A lone tryptophan, set in a strand among methionine, leucine and phenylalanine side chains, marks the binding site on the target, a DUF1579 domain-containing protein from Ignavibacteriota. The binder is a helical miniprotein of 65 residues. Every structure and effect described here comes from computational prediction, not measurement.

Target sequence: MRFALSAVILLVAASMQVSGNTPKVSKPNAGFDKLKALEGNWKGKDENGNPVGVTYKLVSAGSAIMETLDMADNKEAMVTMYHVNNERLMMTHYCSLGNQPRMRADRAPKAANTLAFSYIDATNLASPDDDHMAKLVFTFKDADHFSQAWTLHSKGKGEHPSLFEFERMK

Starting binder: MTPEEYAKRLEELSDKSDNLTLKIYIALILHDLDETGNVEEVEASIRSLAKKYPKYKDDIEAILS

A model of the two together, with the target as the first chain:
Amino acid sequence: MRFALSAVILLVAASMQVSGNTPKVSKPNAGFDKLKALEGNWKGKDENGNPVGVTYKLVSAGSAIMETLDMADNKEAMVTMYHVNNERLMMTHYCSLGNQPRMRADRAPKAANTLAFSYIDATNLASPDDDHMAKLVFTFKDADHFSQAWTLHSKGKGEHPSLFEFERMK
Amino acid sequence: MTPEEYAKRLEELSDKSDNLTLKIYIALILHDLDETGNVEEVEASIRSLAKKYPKYKDDIEAILS
Repeated sequence: MRFALSAVILLVAASMQVSGNTPKVSKPNAGFDKLKALEGNWKGKDENGNPVGVTYKLVSAGSAIMETLDMADNKEAMVTMYHVNNERLMMTHYCSLGNQPRMRADRAPKAANTLAFSYIDATNLASPDDDHMAKLVFTFKDADHFSQAWTLHSKGKGEHPSLFEFERMK
Repeated sequence: MTPEEYAKRLEELSDKSDNLTLKIYIALILHDLDETGNVEEVEASIRSLAKKYPKYKDDIEAILS
């Protein structure tokens, strides 16, 4: 099997796909680039110190980032998909609460090392007051440490943040 | 206790709480109970949950009684 030849062929094929027309390229998005830097595996803790895990993978020909959040005592994970629409970074969260919140990144973060998402709507929400995730704030501490503050909208009880802290796995 | 009684008590605890991770763990326990019907596994999960949430320990353990 000739792996080296296959790698060279793929590289040449990629460069030869450029035709006489300039391909349309997504404009850079600072928030999306920050999420791309998270690609890989992370271990962490919820605010009670319970183990959690999260992974990030660039998918769909680089147009989306898949986040998989795994809580230690369960056998399944929650998925969040991040993408850029018309220069605005968006996300859809597939929640274990059974609904799918959509959020959009805030234009003006409160600090340079943060990325905050505000609620738009959700599918499978019988009433607007039913339990759902309503906000997400990333805080990027360094290349190997970040946190997420997830805010729950709790039916009849308002908004309640919960902090998850992560460290990159080697 | 029947699976239905456990599910009712777990749902009641979740509805009374404003704690994100407690609600998520309860949702996962309810899903496992619906999938398997395994009462002994659910009871073990409830005891584990009580250890994770000292503030809610009495309310969580009351589900078992």

Initially, the binder's second helix lays Leu20 against that tryptophan, Trp150, and Ile24 against target Met71 and Met78. Binder Lys23, Glu41 and Lys52 form salt bridges with target Asp131, Lys75 and Asp73, respectively. Each variant is made from, and compared with, the best design so far, called the incumbent. Replacements are always in the binder.

## Variant 1

Changing lysine 16 to tyrosine, aspartate 18 to glutamate and leucine 20 to tyrosine is likely very detrimental to binding relative to the starting design. Tyr20 keeps the leucine's partners and reaches target Phe164, but Glu18, in the preceding loop, loses target His160. The hydrophobic patch may accommodate a rigid, polar-tipped ring poorly, though no replacement is tested alone.

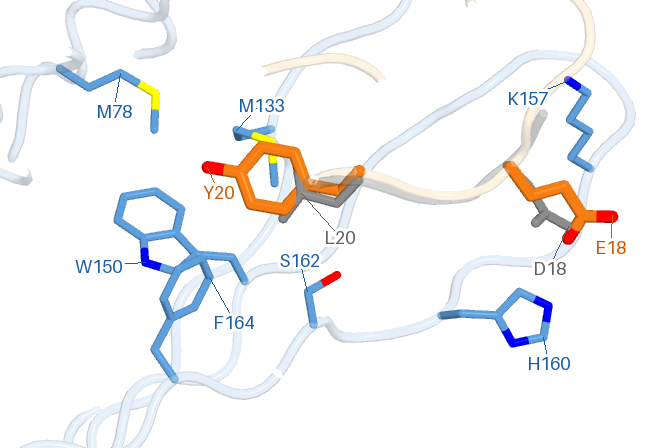
Leucine 20 to tyrosine and aspartate 18 to glutamate, with old side chains gray, new ones orange, and target residues including Trp150 and His160 blue. Throughout, dashed lines are the polar contacts of just the one model drawn; the text follows the consensus of the predictions, so the two can differ.

## Variant 2

In simulations, changing leucine 20 to threonine and isoleucine 24 to serine makes binding far less favorable. No reliable placement of the binder emerges. Small polar side chains presumably cannot cover the nonpolar surface around target Met71, Met78 and Met133.

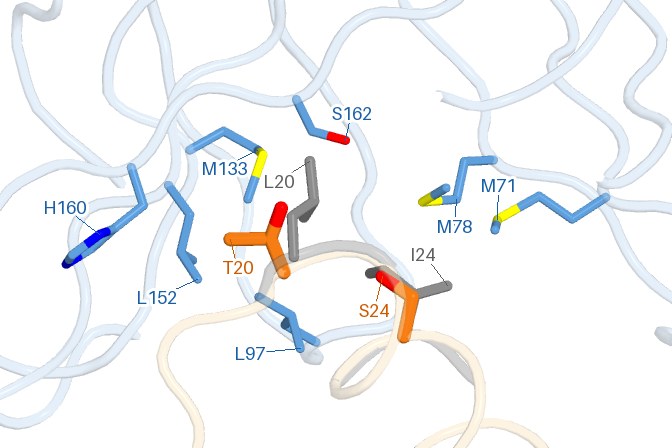
Leucine 20 to threonine and isoleucine 24 to serine, overlaid on the earlier pose beside target Met71, Met78 and Met133.

## Variant 3

With aspartate 15 to glutamate, leucine 20 to methionine and leucine 28 to serine, predicted binding is tighter. Met20 retains target Met133, Trp150, Leu152 and Ser162 and adds Thr151, perhaps because its flexible chain follows the surface. Ser28 exchanges packing on target Asn74 and Glu76 for a hydrogen bond to Asn74, while Glu15 preserves a backbone hydrogen bond to target Lys157. All three replacements carry forward.

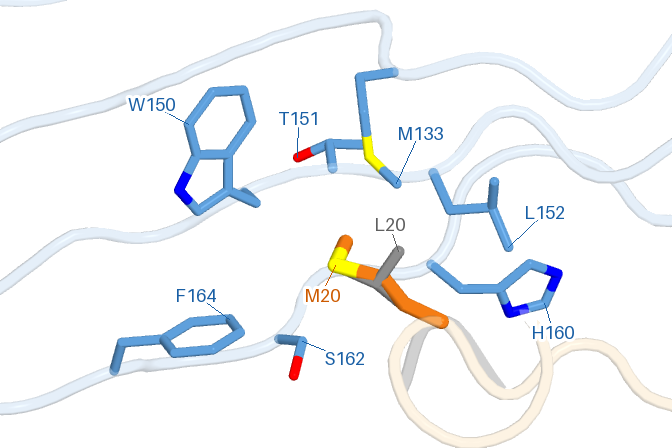
Leucine 20 to methionine, with target Met133, Trp150, Thr151 and Leu152.

## Variant 4

Changing methionine 20 to isoleucine, glutamate 41 to aspartate and serine 48 to glutamine is expected to impair binding. Branched Ile20 loses target Trp150. On the third helix, the shorter Asp41 no longer reaches target Lys75, and Gln48 gives up the serine's hydrogen bond to target Asp73. Any of these losses could contribute.

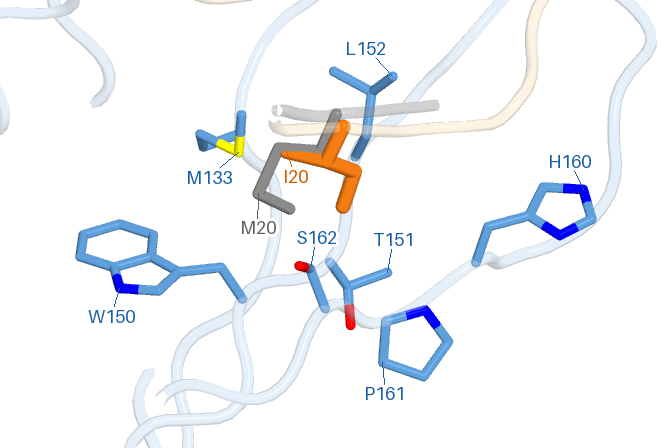
Methionine 20 to isoleucine, with target Met133, Trp150 and Pro161.

## Variant 5

The variant combining isoleucine 24 to alanine and aspartate 32 to asparagine binds far less favorably than the incumbent in simulations. Ala24 loses target Met78 and only grazes Met71, whereas Asn32 stays with target Lys75, now through a hydrogen bond. Poorer coverage of the methionines is a plausible cause, as is removing a negative charge beside the lysine.

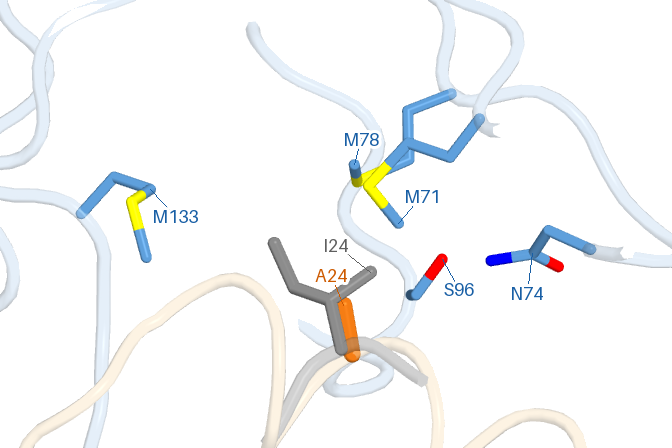
Isoleucine 24 to alanine, with target Met71 and Met78.

## Variant 6

Changing histidine 31 to arginine and tyrosine 53 to glutamine leaves predicted binding about as tight as before. Arg31 turns a glancing contact with target Glu76 into a salt bridge, and loop residue Gln53 hydrogen bonds to target Asn48, where the tyrosine rested. Such polar pairings may only repay the cost of displacing water. The incumbent stays.

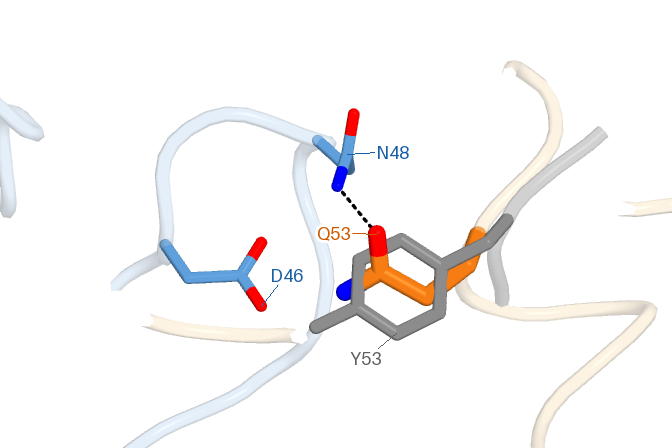
Tyrosine 53 to glutamine, with target Asp46 and Asn48.

## Variant 7

Together, glutamate 15 to leucine, threonine 21 to serine and lysine 52 to glutamate are likely to harm binding greatly. Leu15 keeps the backbone bond to target Lys157. Ser21, lacking threonine's methyl group, leaves target Met71 and Phe164 and hydrogen bonds to Glu47. Glu52 puts a negative charge beside target Asp73, probably turning attraction into repulsion.

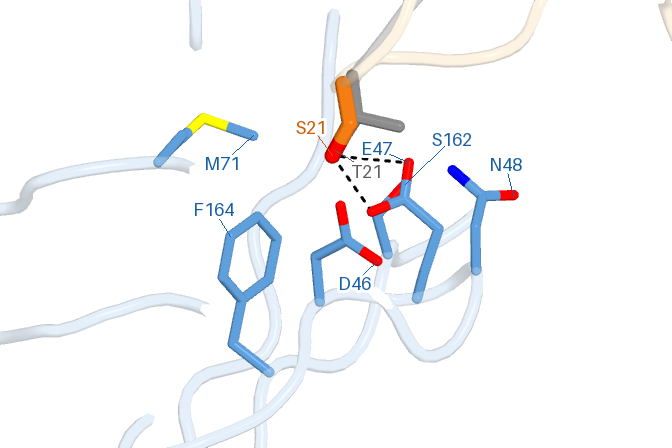
Threonine 21 to serine, with target Glu47, Met71 and Phe164.

## Variant 8

In the modelled complex, lysine 23 to glutamine, tyrosine 25 to valine and glutamate 41 to arginine make binding less favorable. Neutral Gln23 forfeits the salt bridge to target Asp131, and Arg41 confronts target Lys75 with a like charge. Val25 touches target Asp73 but lacks the tyrosine's packing on Met71 and its hydrogen bond to the Ala72 backbone.

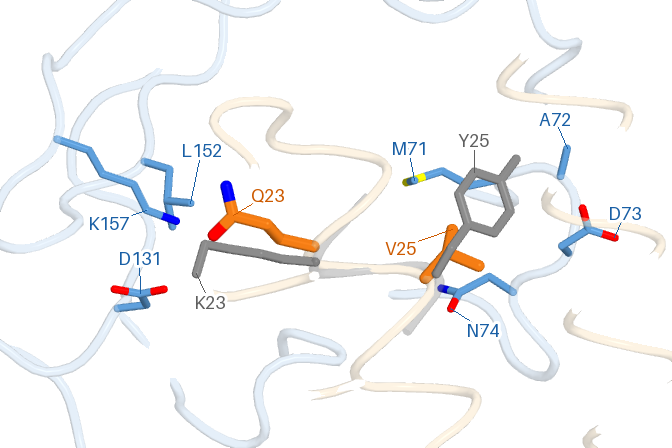
Tyrosine 25 to valine and lysine 23 to glutamine, with target Met71, Ala72 and Asp131.

## Variant 9

The variant with lysine 23 to arginine and isoleucine 24 to alanine is predicted to bind less tightly. Arg23 preserves the bridge to target Asp131 but moves from Leu152 to Leu97, and Ala24 loses target Met78. Binder Met20 shifts from target Leu152 toward Met78, possibly filling the vacated space.

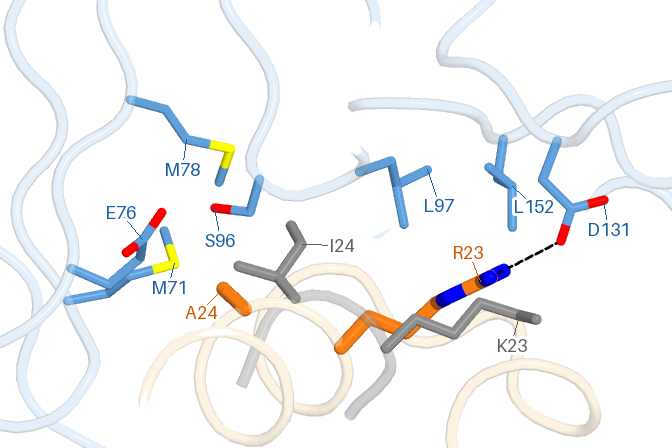
Isoleucine 24 to alanine and lysine 23 to arginine, with target Met78, Leu97 and Asp131.

## Variant 10

Changing threonine 21 to aspartate and lysine 52 to serine is expected to be highly detrimental to binding. The binder's position is too uncertain to assign contacts. A carboxylate would plausibly be unwelcome against target Met71 and Phe164, near acidic Asp46, and serine cannot sustain the salt bridge to target Asp73.

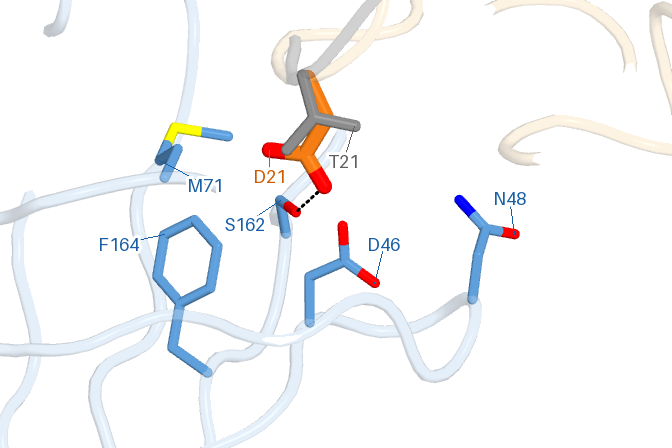
Threonine 21 to aspartate, with target Asp46, Met71 and Phe164.

## Variant 11

Simulations of alanine 27 to asparagine, serine 28 to asparagine and lysine 52 to glutamate show far less favorable binding. Asn27 hydrogen bonds to the backbone of target Ser96, where alanine packed, and Asn28 switches from target Asn74 to Asp73 and Ser96. Glu52 bonds to target Asn50 but loses the Asp73 bridge, a loss the new hydrogen bonds may be unable to offset.

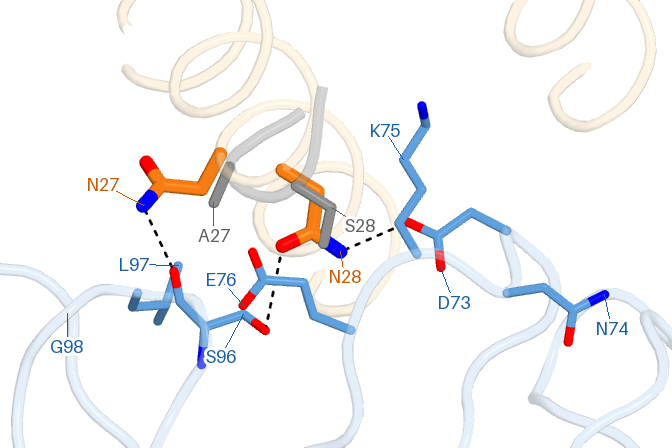
Alanine 27 to asparagine and serine 28 to asparagine, with target Asp73, Asn74 and Ser96.

## Variant 12

With glutamate 15 to leucine, glutamate 41 to glutamine and lysine 52 to leucine, computed binding is much weaker. Leu15 now only brushes target Lys157, and the bridges to target Lys75 and Asp73 disappear. Leu52 still lies against target Asn50 and Asp73, suggesting that packing there is no substitute for charge.

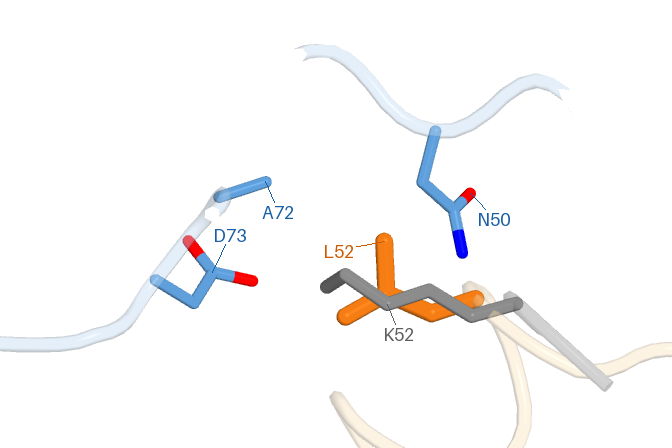
Lysine 52 to leucine, with target Asn50, Ala72 and Asp73.

## Variant 13

Combining aspartate 18 to phenylalanine, methionine 20 to glutamine and isoleucine 24 to valine is likely very damaging to binding. The complex has no dependable predicted arrangement. Glutamine would bring a polar amide to the patch around target Trp150, and valine would offer target Met71 less bulk, but their effects cannot be separated from the phenylalanine's.

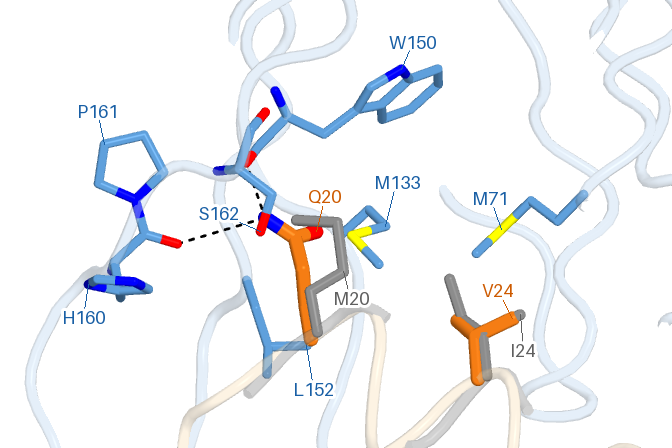
Methionine 20 to glutamine and isoleucine 24 to valine, with target Met71, Met133 and Trp150.

## Variant 14

When lysine 23 to arginine accompanies isoleucine 24 to valine, simulated binding is far less favorable. Arg23 keeps the bridge to target Asp131, and Val24 still touches target Met71 and Met78. As in variant 9, binder positions 20 and 23 both lose target Leu152, which may implicate the arginine. The contacts do not explain why valine fares worse than alanine alongside it.

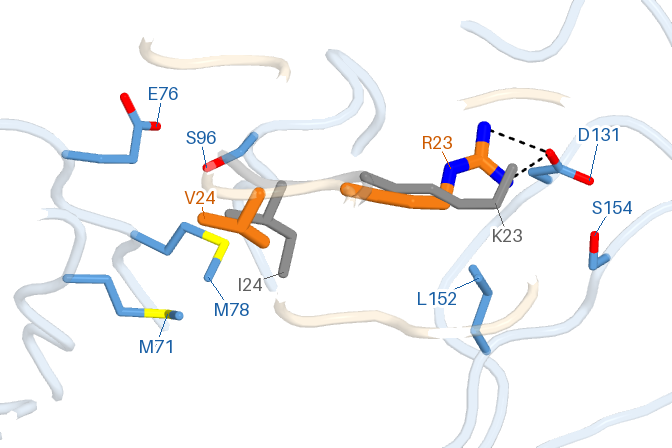
Isoleucine 24 to valine and lysine 23 to arginine, with target Met71, Asp131 and Leu152.

## Variant 15

The variant with aspartate 18 to phenylalanine and isoleucine 24 to leucine is predicted to bind more tightly. Leu24 holds target Met71 and Met78 and extends to Leu97 and Met133, perhaps because it branches farther from the backbone. Phe18 meets target Lys157 and His160, as aspartate did, but offers a broader nonpolar face. Either could supply the gain, and both enter the incumbent.

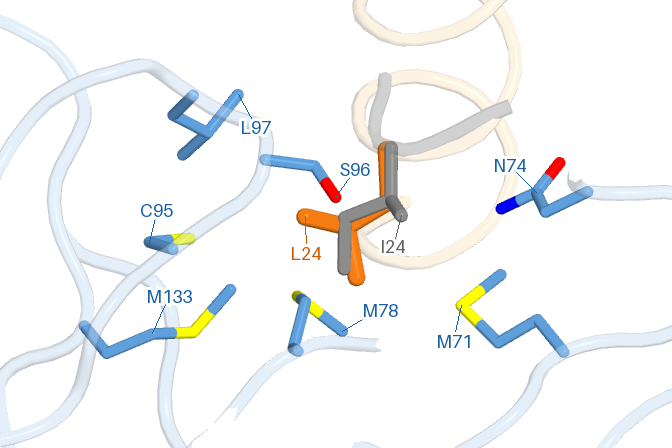
Isoleucine 24 to leucine, with target Met71, Met78, Leu97 and Met133.

## Variant 16

Changing glutamate 35 to lysine and tyrosine 53 to histidine is likely beneficial for binding, and both are kept. Position 35 has no lasting target contact before or after, and His53 touches target Asn48 less than tyrosine did, so direct contacts do not explain the gain. Elsewhere, binder Ser17 gains a backbone hydrogen bond to target Ser154, and binder Lys52 reaches target Ala72. A more positive binder may also suit this acidic site.

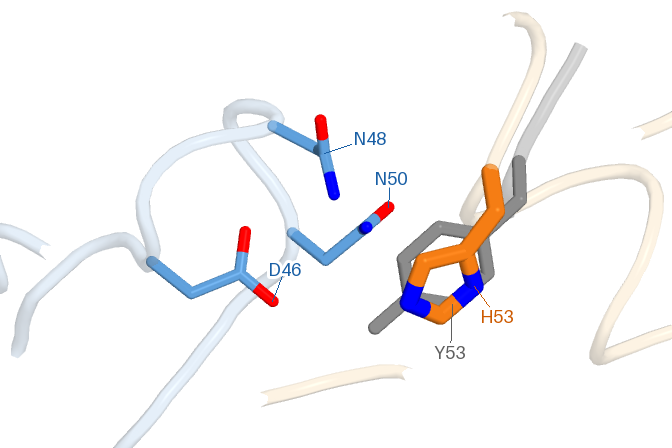
Tyrosine 53 to histidine, with target Asp46, Asn48 and Asn50.

## The resulting interface

Variant 16, which also carries the replacements of variants 3 and 15, is the best design overall, with predicted binding far more favorable than at the start.

Final binder: MTPEEYAKRLEELSEKSFNMTLKLYIASILHDLDKTGNVEEVEASIRSLAKKHPKYKDDIEAILS

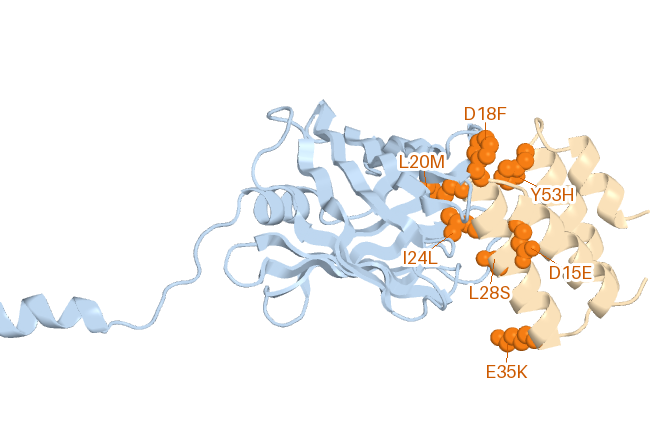
The final complex, with the target pale blue, the binder pale orange and side chains that differ from the start as orange spheres.

The predictions favor a hydrophobic center on the binder's second helix: flexible methionine at 20 against target Met133, Trp150 and Leu152, and leucine at 24 spanning target Met71, Met78, Leu97 and Met133. Binder Thr21 and Tyr25 also cover target Met71, small Ala27 and Ser28 meet target Ser96 and Asn74, and binder Phe18 rests on target Lys157 and His160. Around this center, the favored designs keep complementary charges, with lysines at 23 and 52 facing target Asp131 and Asp73, and glutamate at 41 facing target Lys75.

The predictions disfavor polar side chains or isoleucine at 20, smaller residues at 24, serine or aspartate at 21, arginine at 23, and removal or reversal of those charges. Extra hydrogen bonds do not reliably compensate. Because every variant combines replacements, these preferences are inferences from patterns across designs rather than isolated effects.